Mutating a minibinder against BrxF

The target was the BREX-3 system P-loop-containing protein BrxF from Cyanophyceae.

Target sequence: MNDHLERIVQAVQQINQAPELHRHRLILVVVAAMQTLSFQEIADQLGFHYINVNFELSQRLLEVSKQQQPIKAFRLLNDEIIGQPVQQGLVLDHFEILFDPGLRLDPMRYLLDVSRYYTVVARWNGSYDKGYLVYAEPGHPEYVQYQPKDGVIISVESNP

Starting binder sequence: MSEEVQNLAADMYLDTRYRGDLSEKSKKQLVDNYREKVEALMEKYPEDSEEYKLMIKMLNYLN

All structures and effects here were computed by comparing predicted interfaces, and none was measured.

1. Under M12V, predicted affinity for the target went down. Both methionine and valine at this helix 1 position only grazed target Leu62, and binder Tyr13 gained a hydrogen bond to target Asp100. These contacts did not explain the decline, though valine's lower helix propensity may have mattered. The starting design remained the running best.

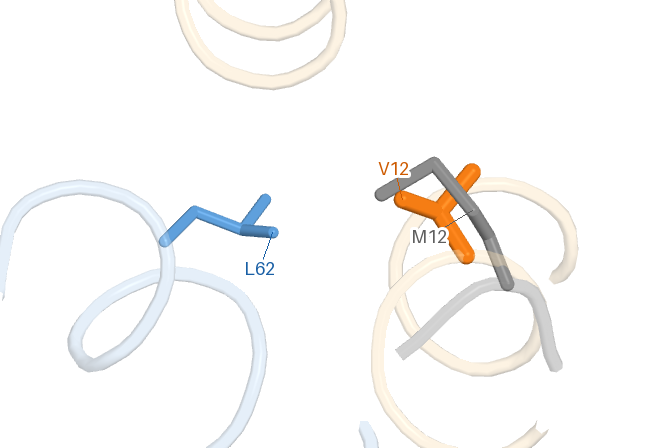
M12V beside target Leu62, with the old side chain gray, the new one orange and the target's residues blue. These views use one predicted model apiece and draw its polar contacts as dashes; the description keeps to bonds found in a majority of the models.

2. The predicted verdict on Y13F/Y18N was an improved binder. In helix 1, Phe13 kept tyrosine's packing against target Ser58, Leu61, Gln69 and Ile97, a partly greasy patch, while giving up the hydrogen bond to Gln69. In the following loop, Asn18 hydrogen-bonded to target Asp100, where tyrosine had made no lasting contact. Either mutation could have been responsible, and both were carried forward.

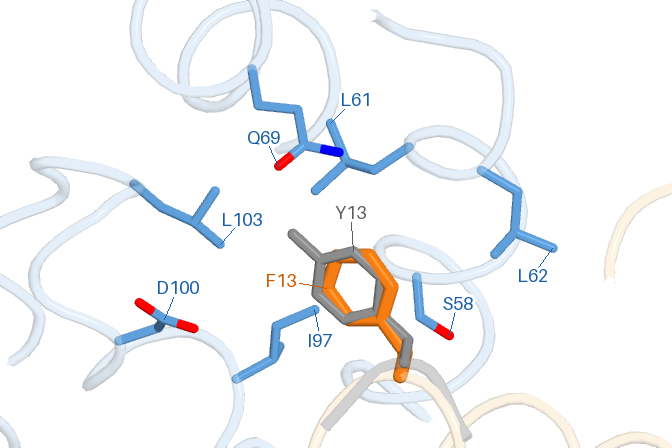
Y13F among target Ser58, Leu61, Gln69 and Ile97.

3. I'd call A9E/A10P a heavy loser for predicted binding. The two helix 1 alanines had rested on target Phe55 and Asn54, respectively, but the mutant could not be placed reliably on the target. A charge beside an aromatic ring or a proline within the helix could have been the cause. Neither was kept.

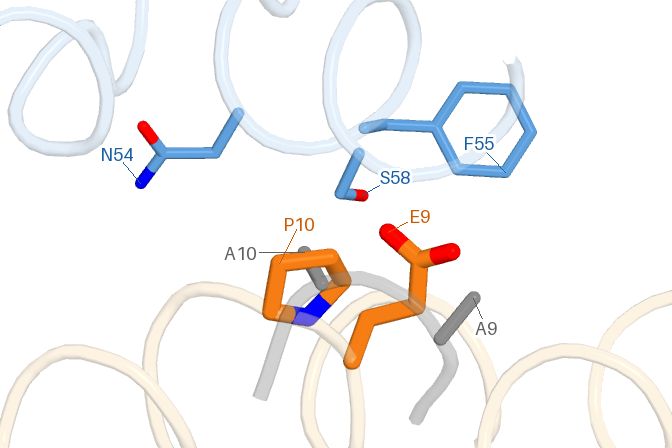
A9E and A10P near target Asn54, Phe55 and Ser58.

4. Binding was modelled for A9V, and the mutation helped. Alanine had touched only target Phe55, whereas valine also reached Leu62, probably filling the hydrophobic space between them better. Binder Tyr61 gained contact with target Lys66, while binder Leu54 loosened from Phe55. Val9 joined the running best.

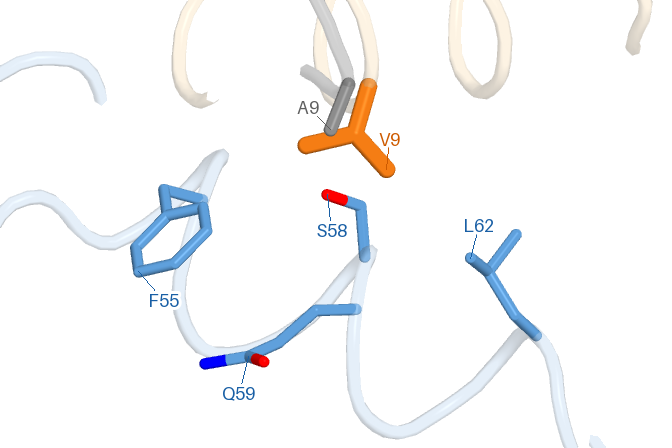
A9V with target Phe55, Ser58, Gln59 and Leu62.

5. Under L14M/D15A/V31I, predicted affinity rose. In helix 1, Leu14 had packed only on target Ile97, and the longer, flexible methionine added Asn54 and Glu96. Binder Asn18 lost its bond to target Asp100. Positions 15 (helix 1) and 31 (helix 2) made no lasting target contact before or after, but could have influenced the fold, so the credit could not be assigned. All three mutations entered the running best.

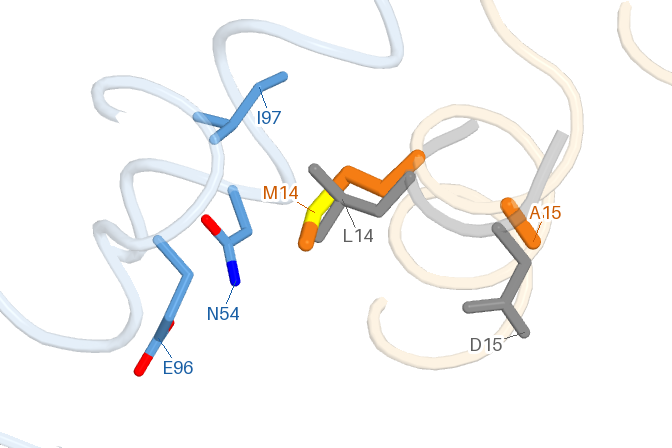
L14M and D15A, shown with target Asn54, Glu96 and Ile97.

6. For A10P/F13M/L54I, the computed verdict was an equivalent binder. Pro10 added target Phe55 and Ser58 to alanine's Asn54 contact, and Ile54 in helix 3 settled onto Phe55, which leucine had only brushed. Met13 reached target Leu62 but surrendered Gln69 and Ile97. Gains and losses may have cancelled, and the running best stood. Evidently Pro10 did not always prevent docking, which cast more suspicion on Glu9 in mutant 3.

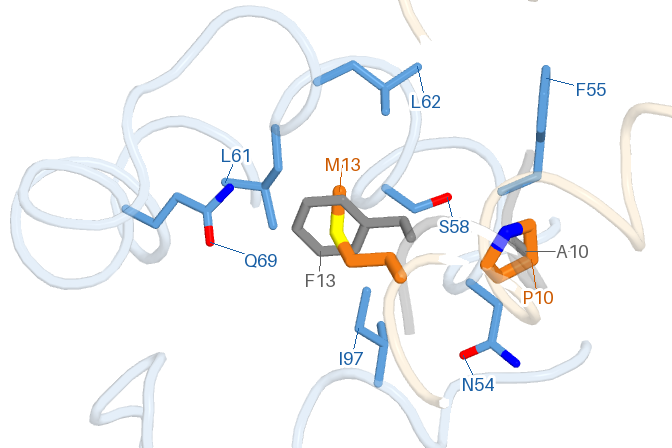
F13M and A10P with target Asn54, Phe55, Ser58, Leu61, Leu62, Gln69 and Ile97.

7. I'd call F13K a loser for predicted binding. Lysine retained target Ser58 and Leu61 and hydrogen-bonded to Gln69, but no longer packed on Gln69 or Ile97. Binder Arg17 lost its own bond to Gln69 and formed a salt bridge with target Glu142. The new polar contacts apparently could not replace the ring's broad nonpolar surface, and Phe13 stayed.

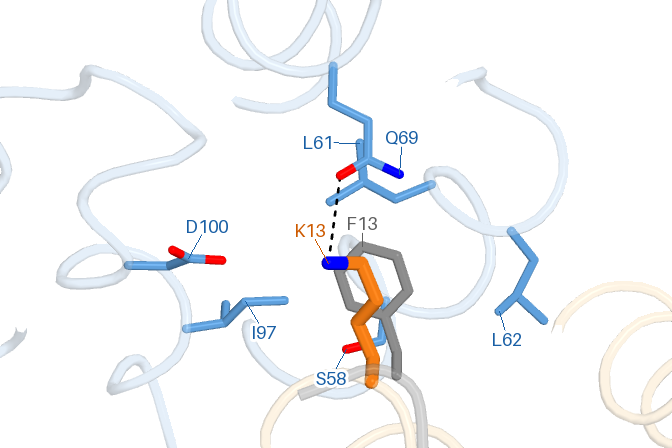
F13K among target Ser58, Leu61, Gln69 and Ile97.

8. Binding was modelled for A10S, which neither helped nor hurt. Serine sat against target Asn54 as alanine had, and its hydroxyl found no new partner. Either small side chain seemed to suit this polar neighbor. The running best kept alanine.

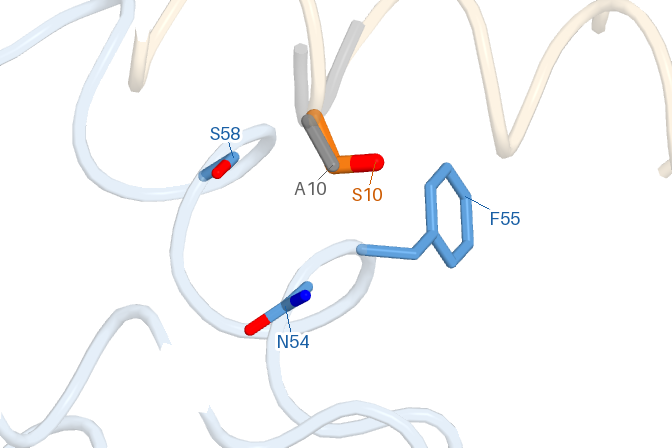
A10S near target Asn54, Phe55 and Ser58.

9. Under V9L, predicted affinity held steady. Leucine preserved the contacts with target Phe55 and Leu62 and added Ser58 and Gln59. However, binder Met1 lost its packing on target Phe55, Lys57 its packing on target Glu63, and Arg17 its bond to the backbone of target Gly102. The extra bulk seemed to redistribute contacts without a net benefit, so Val9 remained.

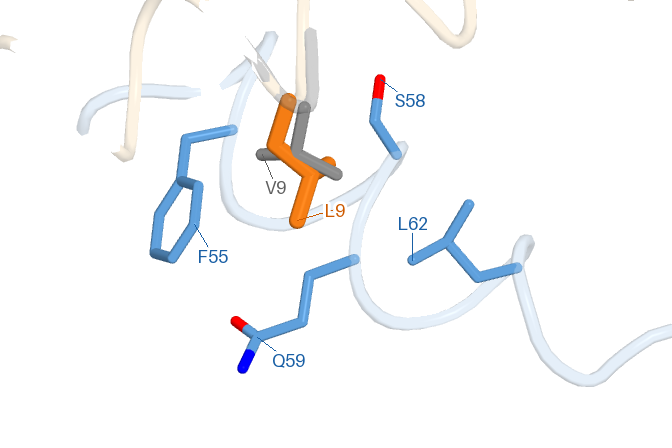
V9L with target Phe55, Ser58, Gln59 and Leu62.

10. The predicted verdict on K57I was a severely impaired binder. Lys57, in helix 3, had packed against target Glu63 and formed a salt bridge with it. With isoleucine, which is shorter and uncharged, no dependable binding arrangement emerged. This suggested that the charge pair helped fix the binder in place, and lysine was retained.

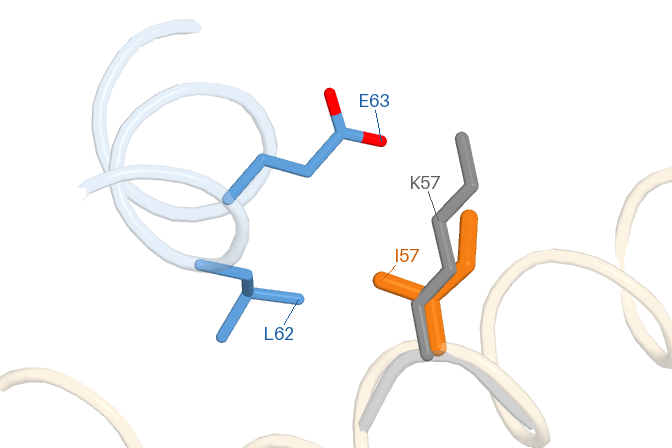
K57I laid onto the earlier design's pose, beside target Leu62 and Glu63.

11. I'd call A10Y/N18K/Y61H neutral for predicted binding. Tyr10 kept target Asn54 and extended to Ile97, while Lys18 formed a salt bridge with target Glu142, where asparagine had lacked a steady partner. In helix 3, His61 preserved tyrosine's packing on target Leu62 and added a hydrogen bond to its backbone. Possibly offsetting these gains, binder Val9, Met14 and Arg17 lost contacts with target Leu62, Asn54 and Gly102, respectively. The running best was unchanged.

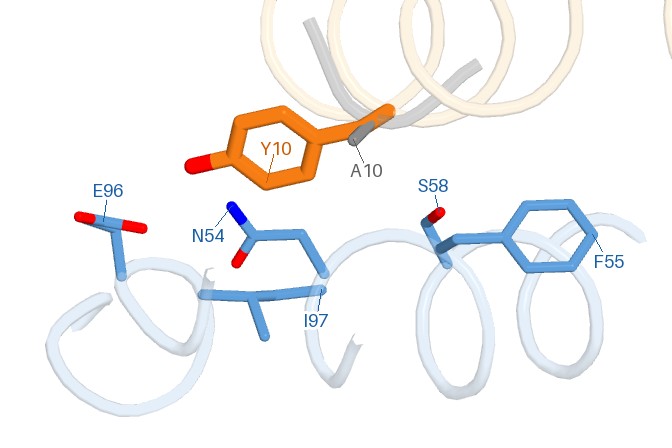
A10Y with target Asn54, Phe55, Ser58, Glu96 and Ile97.

12. Binding was modelled for M12K/R17E, and the pair hurt it badly. Lys12 lost methionine's faint touch on target Leu62. From the loop after helix 1, Arg17 had formed a salt bridge with target Asp100, hydrogen-bonded to Gln69 and the Gly102 backbone, and packed on Leu103. Glutamate abandoned this network and paired with target Lys66. Reversing the charge near Asp100 was the likelier cause, though it was not tested alone. Both mutations were dropped.

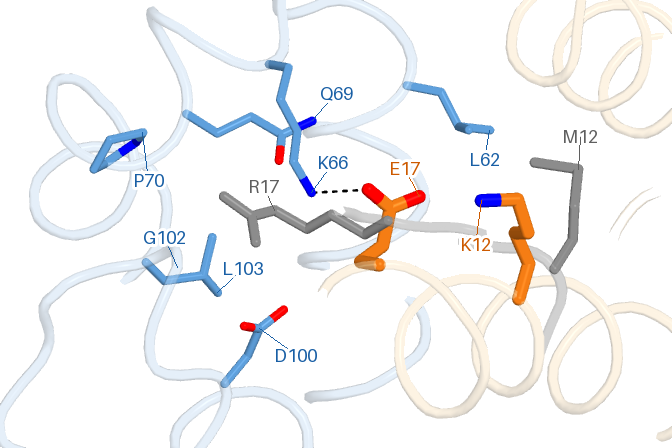
R17E and M12K with target Leu62, Lys66, Gln69, Asp100, Gly102 and Leu103.

13. Under F13L/L54F/Y61F, predicted affinity fell sharply. Leu13 left target Leu61, Gln69 and Ile97 for Gln59 and Leu62, keeping only Ser58. Phe54 pressed on target Phe55 and Gln59, which leucine had merely skimmed, and Phe61 stayed on Leu62. The whole binder shifted, and its Val9 lost both Phe55 and Leu62. A smaller residue at 13 and a bulkier one at 54 may together have unseated it. Nothing was carried forward.

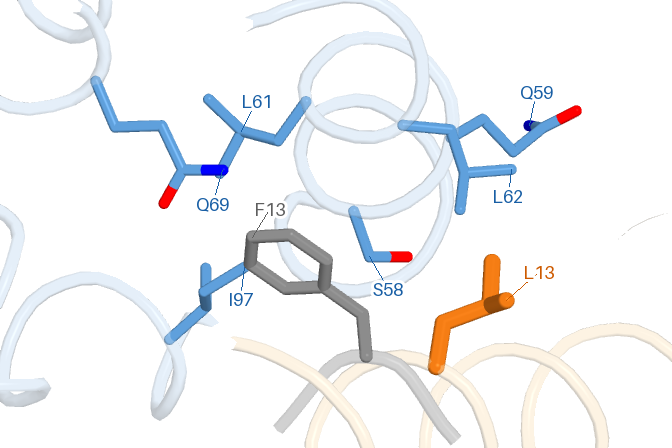
F13L among target Ser58, Gln59, Leu61, Leu62, Gln69 and Ile97.

14. For A10P/L54Y, the computed verdict was a much weaker binder. Pro10 added target Ser58 to Asn54, and Tyr54 packed on target Phe55 and Gln59. Meanwhile binder Val9, Phe13 and Met14 lost target Phe55, Gln69 and Asn54, respectively. As in mutant 13, a ring at 54 may have crowded Val9 off Phe55, although the proline could also have contributed. The running best stood.

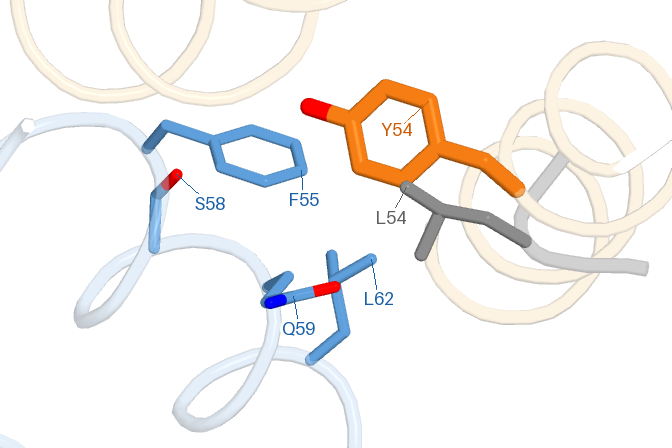
L54Y with target Phe55, Ser58, Gln59 and Leu62.

15. I'd call I56V neutral for predicted binding. Neither residue at this helix 3 position made lasting contact with the target, so trimming one methyl group presumably mattered little. Ile56 was kept.

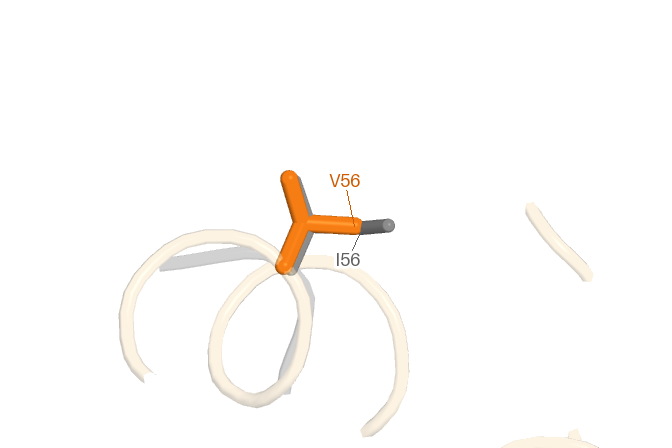
I56V, with no target residue close enough to be drawn.

16. Binding was modelled for A10P/Y61M, which hurt it. Pro10 touched target Phe55 as well as Asn54, and Met61 packed on target Leu62 as tyrosine had. Binder Gln6 lost its hydrogen bond to target Asn52, and Met14 lost Asn54. Proline may have disturbed helix 1, or methionine may have covered Leu62 less well than a ring. Neither was adopted.

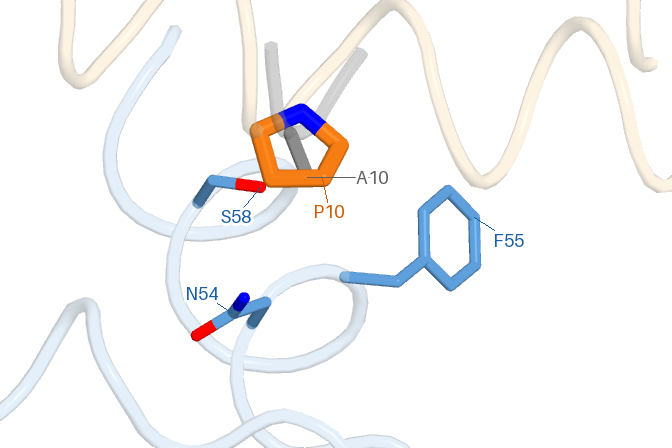
A10P near target Asn54, Phe55 and Ser58.

17. Under A10L/F13L/K57F, predicted affinity dropped steeply. The original residues had engaged target Asn54, the patch around Leu61 and Ile97, and Glu63, respectively, but the mutant had no trustworthy docked structure. Losing the Lys57 salt bridge might have sufficed, as mutant 10 suggested, though the other mutations could have added to the damage. All three were discarded.

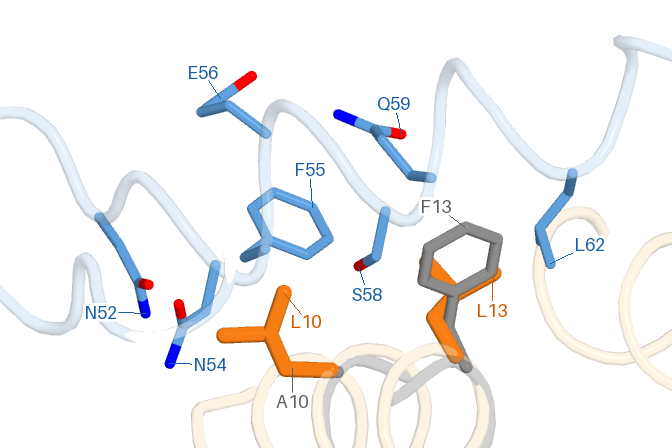
F13L and A10L laid onto the earlier design's pose, near target Asn54, Phe55, Ser58 and Leu62.

The overall best was mutant 5, carrying A9V/Y13F/L14M/D15A/Y18N/V31I. Its interface was modelled with confidence, and it was predicted to bind far better than the starting design.

Final binder sequence: MSEEVQNLVADMFMATRNRGDLSEKSKKQLIDNYREKVEALMEKYPEDSEEYKLMIKMLNYLN

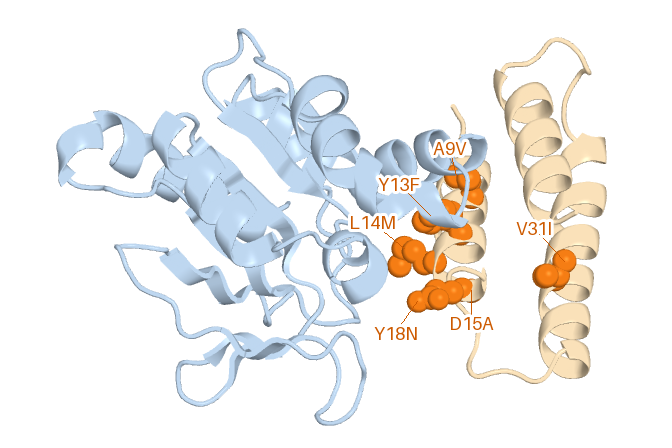
The whole final complex, with the target pale blue, the binder pale orange and side chains that differ from the start as orange spheres.

For this target, the predictions favored a hydrophobic face on helix 1, supported by two positive charges. That face had valine or leucine at 9 against target Phe55 and Leu62, phenylalanine at 13 against Leu61, Gln69 and Ile97, and methionine at 14 reaching Asn54, Glu96 and Ile97, although Met14 was never tested alone. The charges were binder Arg17, paired with target Asp100, and binder Lys57, paired with target Glu63. Binder Met1 and Gln6 also covered target Phe55, and binder Tyr61 rested on target Leu62. Alanine or serine sufficed at binder position 10.

The predictions argued against valine at 12, lysine at 13 and loss of the positive charge at 57. Glutamate at 9 or 17, leucine at 13 and aromatic rings at 54 appeared only in combined mutants, all of which fared far worse, and no mutant with proline at 10 improved. Extra contacts did not guarantee a gain, and the predictions favored adding them while leaving the central packing and both salt bridges intact.